Q: A tryptophan stands out on one helix of this site. What protein does it belong to?

A: The target, protein-lysine N-methyltransferase EFM4 from Tremellomycetes. Structures and outcomes here are computed rather than measured, with each mutation's effect inferred from the predicted interface.

Q: Here is the target: MADEELPPSRLGTKDHWDSVYEREVRVYNDVGDEGEVWFGETSVTKMRKWAHKHIKPKADGSAVRIMEAGSGNGTLLLSFLTSPAPLQDVDSARAGGQRPPKYHLTGIDYCESAAVLARSIEQSRRETLPSEIENPESDSDDDYDHDSDDEEQGCGKGLIMNDVECSWRTADLLRSDLGGEKWDLVLDKGTYDALCLSDEGIEEEGGRLPSQVYPEKIAKLVEEAGFFLITSCNFTEEEIKARYTKVGLGEYPLPRL

And the starting 63-residue minibinder: EEEDPDESPEGKARRLQRDKERVERKLLALDANNTKYDKIFLIPAGPYEPTEDDKKDGIIMHN

Here is the predicted structure of the unmutated complex.
């Protein structure tokens, strides 16, 4: 019973989402409205903060690779651009040894208008960033500012922006393996919830439903030591665990405490 | 936004459909006003030791 299908809805159809994003592109072009963002502590903030705390920089200095399934207008991924990671160590920052996180973000949506929208919003947000602040660990003039106030101003060093590169791609994850690419972190905010409102079998998958196919596709996108992080309001903890354990995510046994 | 008194029936229908679709997207819980019902699950691909910070941040670990 944990695998029962949700009642179908037009919210599970590509035609619906195409219409949504086509309209949102027009609204954005007319008035600059990026779409609705809810205030307060949200899944966007929680998912980003988790990533900042737990996804470690690569030892070779290459970017951490993050993708979002169903990225829409880019709100989640673009929050990495606009919300700096906190500095971890004051002494490292003063010595110029601490670098901001380096992220390569990939937004995947099957609606082409979603990618168009996210690209436009990215451009707009980059135009308002203080880009000259993001670069200098060795230019940490903070070192020559070592008067008695440096420690408080040093705590403000969380204003060093993350090093972010974005890519926005149109693809249908139910029908594409993205060329065998893998990511250190795969994010889903409501996409599985929406896809599972479809009762249309996937011809390329022998008529299987999105609810069955999507976890298998996601499992192939996550690096061996990577993570899948999903926000859902349509599924219980038991249902999520059952569906993703079947495809080899959430390995058993987990590390012992 | 004020109504357009000369809006065609087709133009009004499109506007009302847009508003309906906006409401429906919110009700799909793409983090509408029901953030207390959203649950965030962390599903590691490899070995991972849960932390107290995961619990504080409202992240549900698959164990």

Does the binder mutation M61V reduce predicted affinity?

A: M61 lies in a loop, with unknown contacts because the start cannot be placed reliably on the target. The mutation raises predicted affinity, and this variant becomes the running best. V61 makes no consistent contact, so the gain is unexplained.

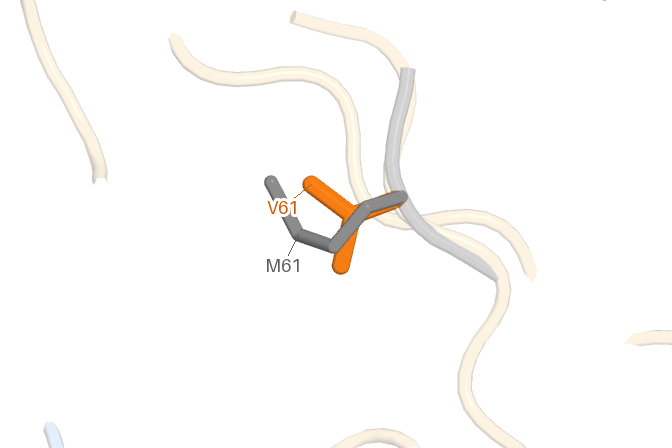
M61V is shown with no target residue near enough to draw; close-ups colour the old side chain gray, the new one orange and target residues blue. Here and below, any dashes link polar atoms that lie close in one sampled model; the text goes by what most predictions agree on, which may be fewer bonds.

Q: What is the expected outcome of L42Y?

A: L42, on the binder's strand, rests against target W50, F227 and L229. Predicted binding is greatly diminished. The binder no longer docks convincingly, perhaps because tyrosine is too bulky for this hydrophobic patch.

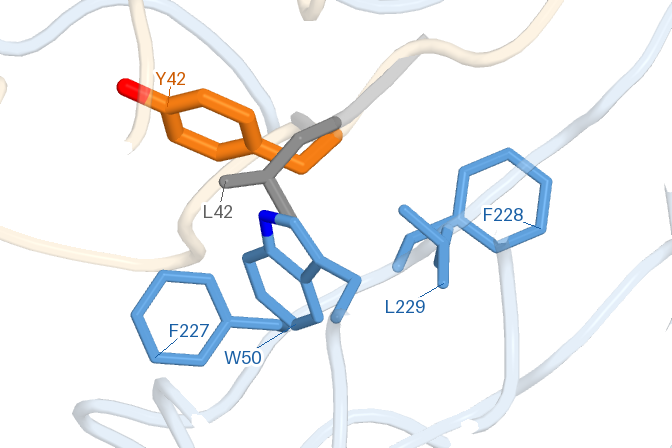
L42Y is shown with target W50, F227 and L229.

Q: Would H62I count as affinity-maturing?

A: Loop residue H62 lies against target E237 and K241. Yes, modelled affinity matures, and H62I is carried forward. Isoleucine keeps both neighbours while the pose shifts: binder F41 reaches target T236, and target Y252 trades a backbone hydrogen bond from binder A45 for contact with binder P47. The benefit may be indirect.

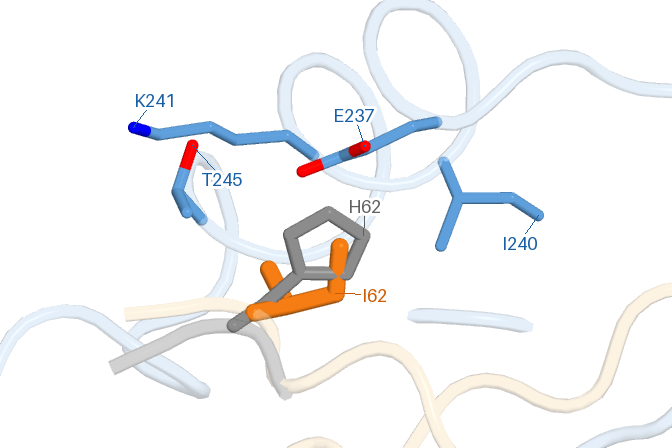
H62I is shown with target E237, I240 and K241.

Q: How does predicted affinity change with L42F and N63D?

A: L42 touches the target's W50 patch, and the backbone of terminal N63 hydrogen-bonds to target K241. Predicted affinity falls steeply. No reliable pose remains, which fits crowding by another ring at position 42, though N63D may contribute.

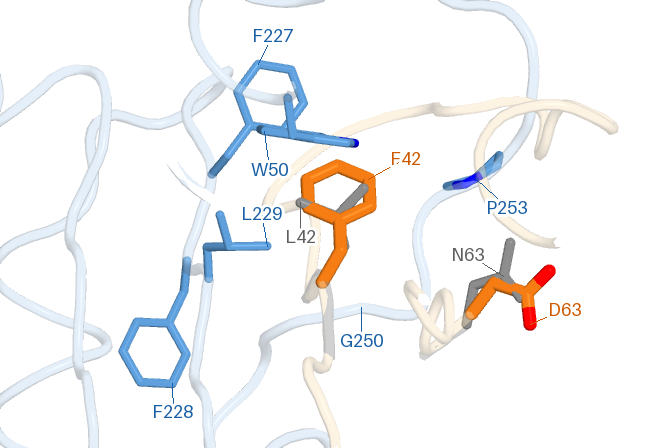
L42F and N63D are shown with target W50, F227, L229 and G250.

Q: Should we expect improvement from N33D?

A: N33 is a loop residue without a lasting partner. Expect no meaningful change, so the running best stands. In a shifted pose, aspartate only grazes target F39, G40 and T42, probably too lightly to matter.

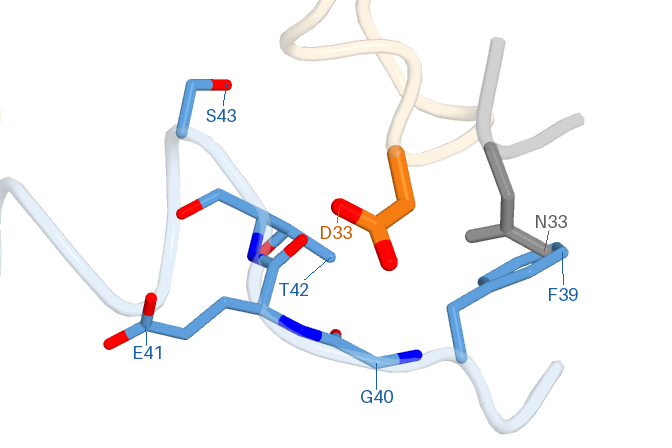
N33D is shown with target F39, G40 and T42.

Q: Is the binder improved by E2R with I43T?

A: Loop residue E2 has no regular contact. Strand residue I43 pairs its backbone with target F228 and nestles against target F228, Y244 and L249. It appears not; predicted binding worsens. The pose moves, and R2 stays unengaged. T43 keeps the pairing and adds a hydrogen bond to the same backbone, but stops packing against both aromatics, suggesting it is too small and polar here.

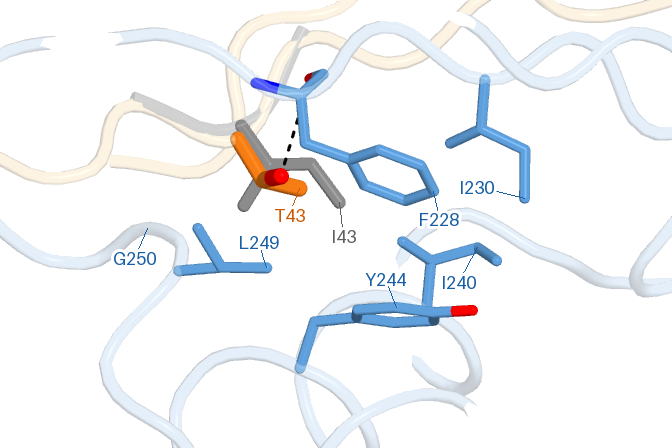
I43T is shown with target F228, Y244 and L249.

Q: Do D19R and Y48L reduce affinity?

A: D19, on the first helix, has no settled partner, while loop residue Y48 leans on target F227. No, they raise predicted affinity, and both join the running best. The binder repositions, with R19 forming salt bridges to target E4 and E239 and hydrogen bonds to target N234, including its backbone. L48 only brushes target F227. A positive charge between acids plausibly helps, although the two mutations' effects are not separated.

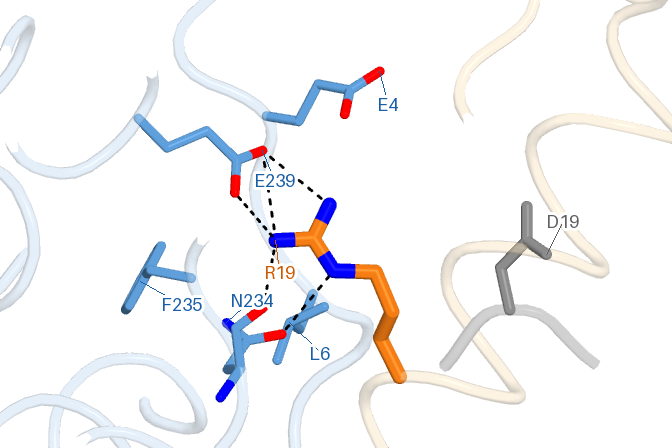
D19R is shown with target E4, N234 and E239, the old binder overlaid on the new pose.

Q: What should we expect from L16F with R19K?

A: On that helix, L16 touches target E4 and R19 holds its polar network. Expect much weaker binding. F16 meets target P7 and K19 meets target L6, with the network gone. Lysine may be unable to replace arginine's branched hydrogen-bonding group, or phenylalanine may disturb the fit.

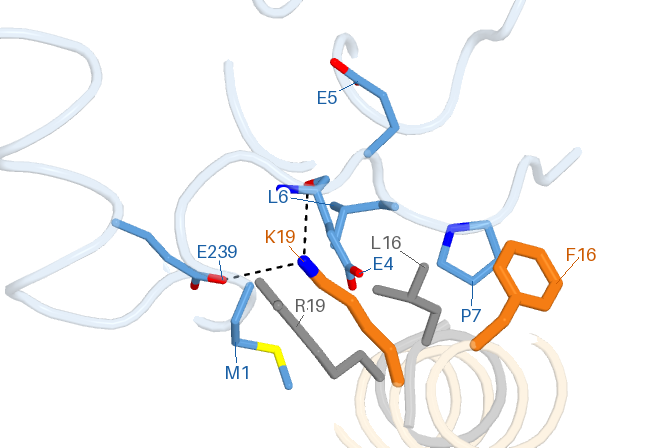
R19K and L16F are shown with target E4, L6, P7 and E239, the old binder overlaid on the new pose.

Q: Would L16V with D38M mature affinity?

A: L16 contacts target E4, and loop residue D38 lies against target F39. No, modelled affinity erodes badly. As the pose shifts, M38 spreads across target F39, S43, T231 and C233, but V16 and binder K12 lose target E4. Those losses may outweigh the added packing and new salt bridges from binder R22; either mutation could be responsible.

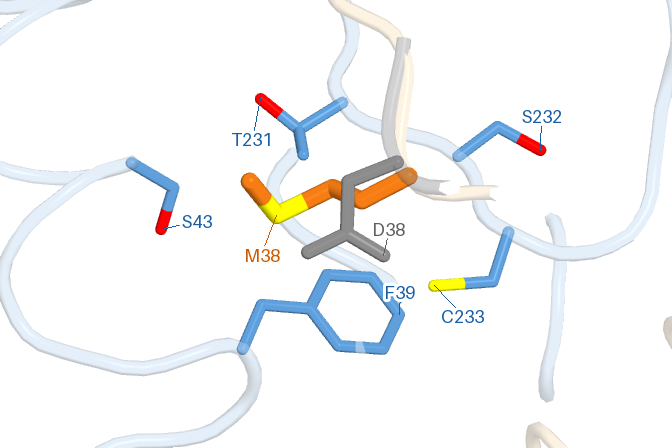
D38M is shown with target F39, S43, T231 and C233.

Q: What happens to predicted affinity with E3A and I43M?

A: Loop residue E3 touches target M1 and sits near the like charges of target E4 and E239. I43 now lies among target F228, I240, Y244 and L249. Predicted affinity holds about steady, and neither mutation is kept. A3 still touches target M1, and removing the charge brings no evident gain. M43 preserves isoleucine's contacts, suggesting that a flexible hydrophobic side chain also fits.

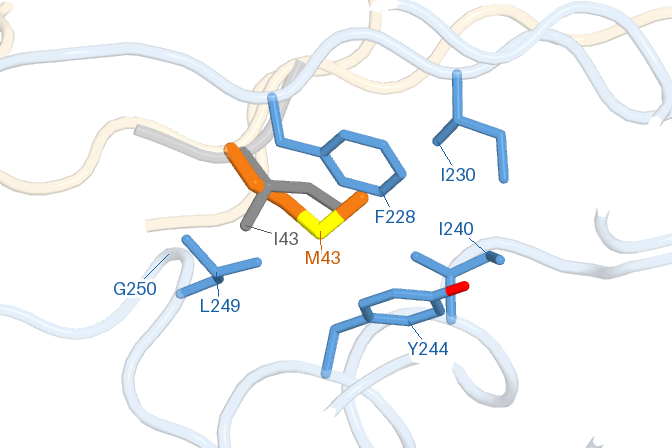
I43M is shown with target F228, I240, Y244 and L249.

Q: If we introduce R19E, should the binder improve?

A: R19 links target E4, E239 and N234. No, expect a large decline. Glutamate finds no stable partner and the pose changes, probably because the target's acids repel it. This lone mutation supports the importance of position 19.

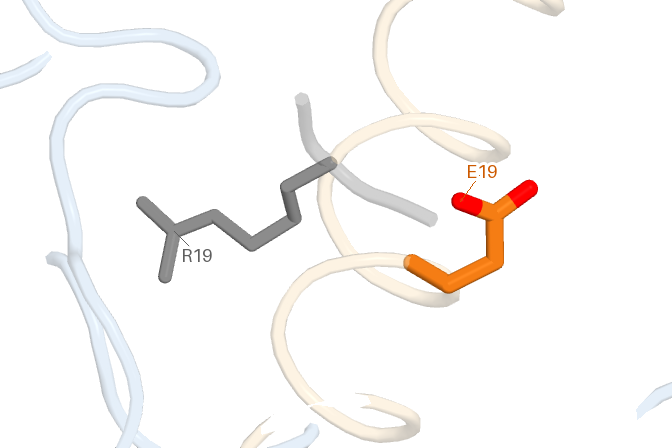
R19E is shown with the old binder overlaid on the new pose and no target residue near enough to draw.

Q: Is it improved by K26M with I43L?

A: Helix residue K26 touches target F39 and C233, while I43 occupies its hydrophobic pocket. Apparently not; predicted binding worsens sharply. M26 contacts target D193 and L197 instead, whereas L43 keeps the pocket contacts and adds target G250. That hints at K26M as the cause, but leucine's different branching could also matter.

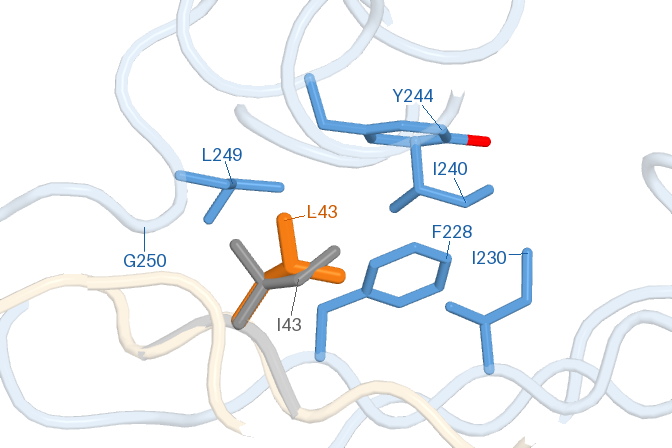
I43L is shown with target F228, Y244, L249 and G250.

Q: Does A29G reduce affinity?

A: A29 sits in a loop against target E36. No, predicted affinity stays roughly as it is, and alanine is retained. Glycine just skims target E36 and W38, so the methyl group seems to contribute little.

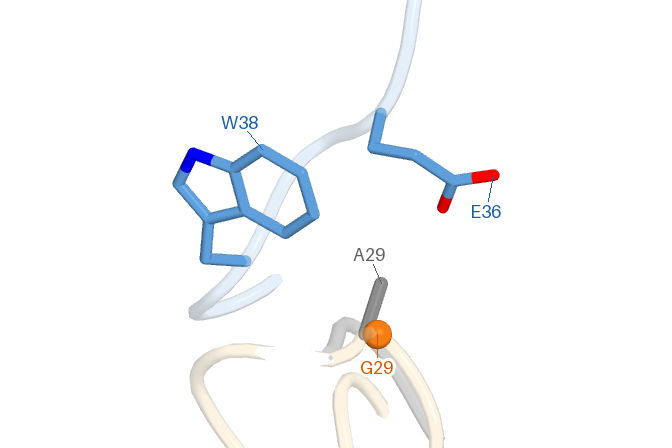
A29G is shown with target E36 and W38.

Q: What is the expected outcome of E24K?

A: E24, on the first helix, hydrogen-bonds to target S9 and rests against it and target L11. Predicted binding is much diminished. Lysine loses these contacts and the binder shifts, plausibly because its side chain cannot accept a hydrogen bond as glutamate's can.

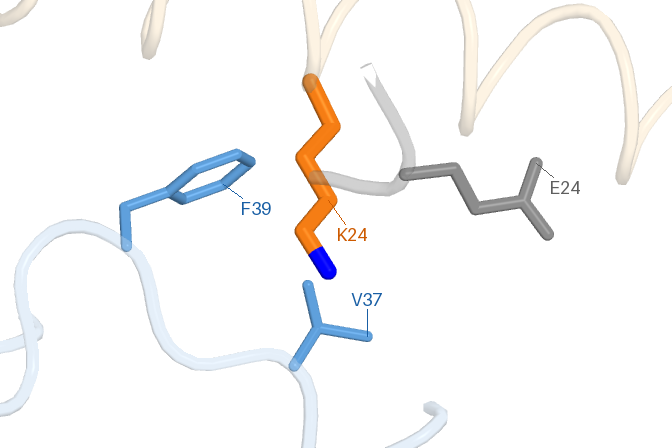
E24K is shown with target V37 and F39, the old binder overlaid on the new pose.

Q: Would K12P with L42V be affinity-maturing?

A: Helix residue K12 forms a salt bridge with target E4, and L42 spans target W50, F227 and L229. No, computed affinity erodes severely. P12 loses the bridge, as does binder R15, and V42 no longer reaches target F227. Proline may distort the helix and valine may underfill the patch, but their shares are unclear.

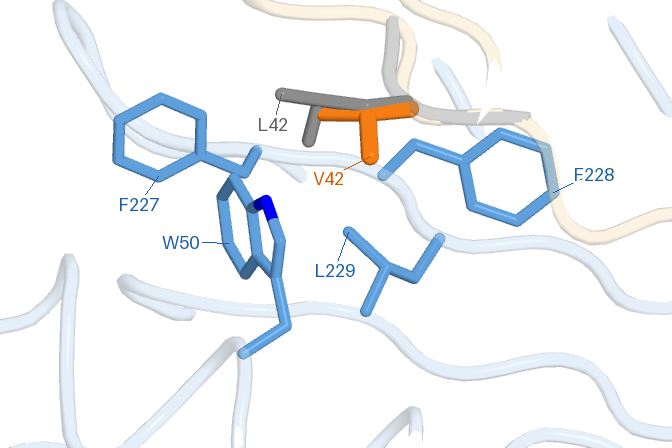
L42V is shown with target W50, F227 and L229.

Q: How does predicted affinity respond to D38N?

A: D38 lies against target F39, just before the binder's strand. Predicted affinity drops a long way. Yet asparagine keeps that contact, touches target T231, and hydrogen-bonds to target S43 and the backbone of target F39. The contacts do not explain the drop.

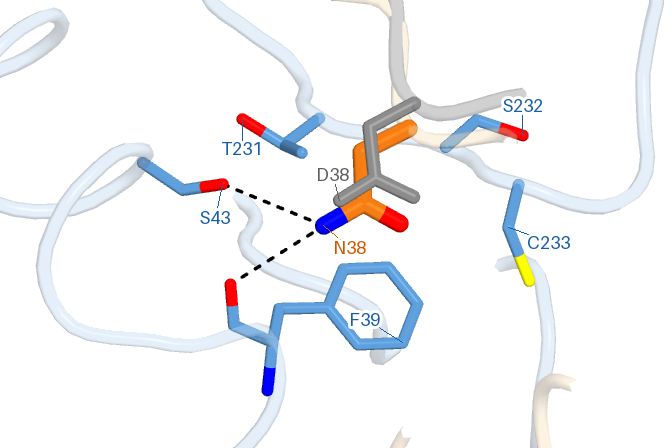
D38N is shown with target F39, S43 and T231.

Q: Which variant is best overall?

A: The one carrying M61V, H62I, D19R and Y48L. Its predicted binding is far better than the start's, and its interface is modelled with confidence.

Its sequence is: EEEDPDESPEGKARRLQRRKERVERKLLALDANNTKYDKIFLIPAGPLEPTEDDKKDGIIVIN

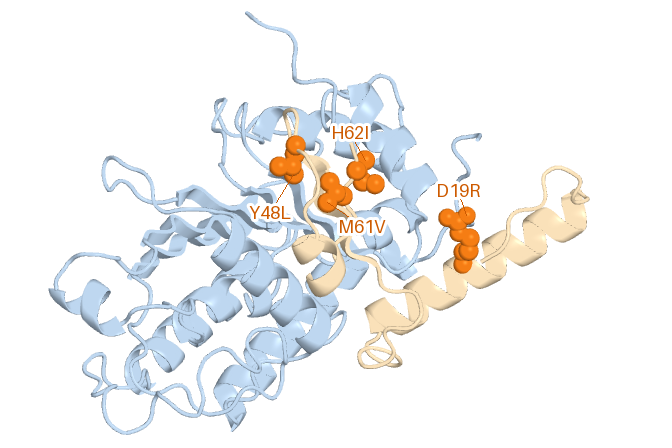
The final complex shows the target in pale blue and the binder in pale orange, with side chains that differ from the start as orange spheres.

Q: What does this target want from a binder?

A: The predictions favor a strand whose backbone pairs with target F228, I230 and S232, with hydrophobic side chains at binder positions 40 to 43. Leucine at 42 suits the patch at target W50. Position 43 takes isoleucine and apparently methionine, while variants containing threonine or leucine there fare worse, each alongside another mutation.

On the binder's helix, they favor arginine at 19 between target E4 and E239, and glutamate at 24 beside target S9. Keeping binder K12, L16 and K26 looks prudent, though that evidence comes from paired mutations. In the binder's loops, they prefer aspartate at 38, valine at 61 and isoleucine at 62, for reasons the contacts leave open.

They disfavor aromatic rings at 42 and charge reversal at 19 or 24. As D38N shows, extra contacts alone do not ensure better predicted binding.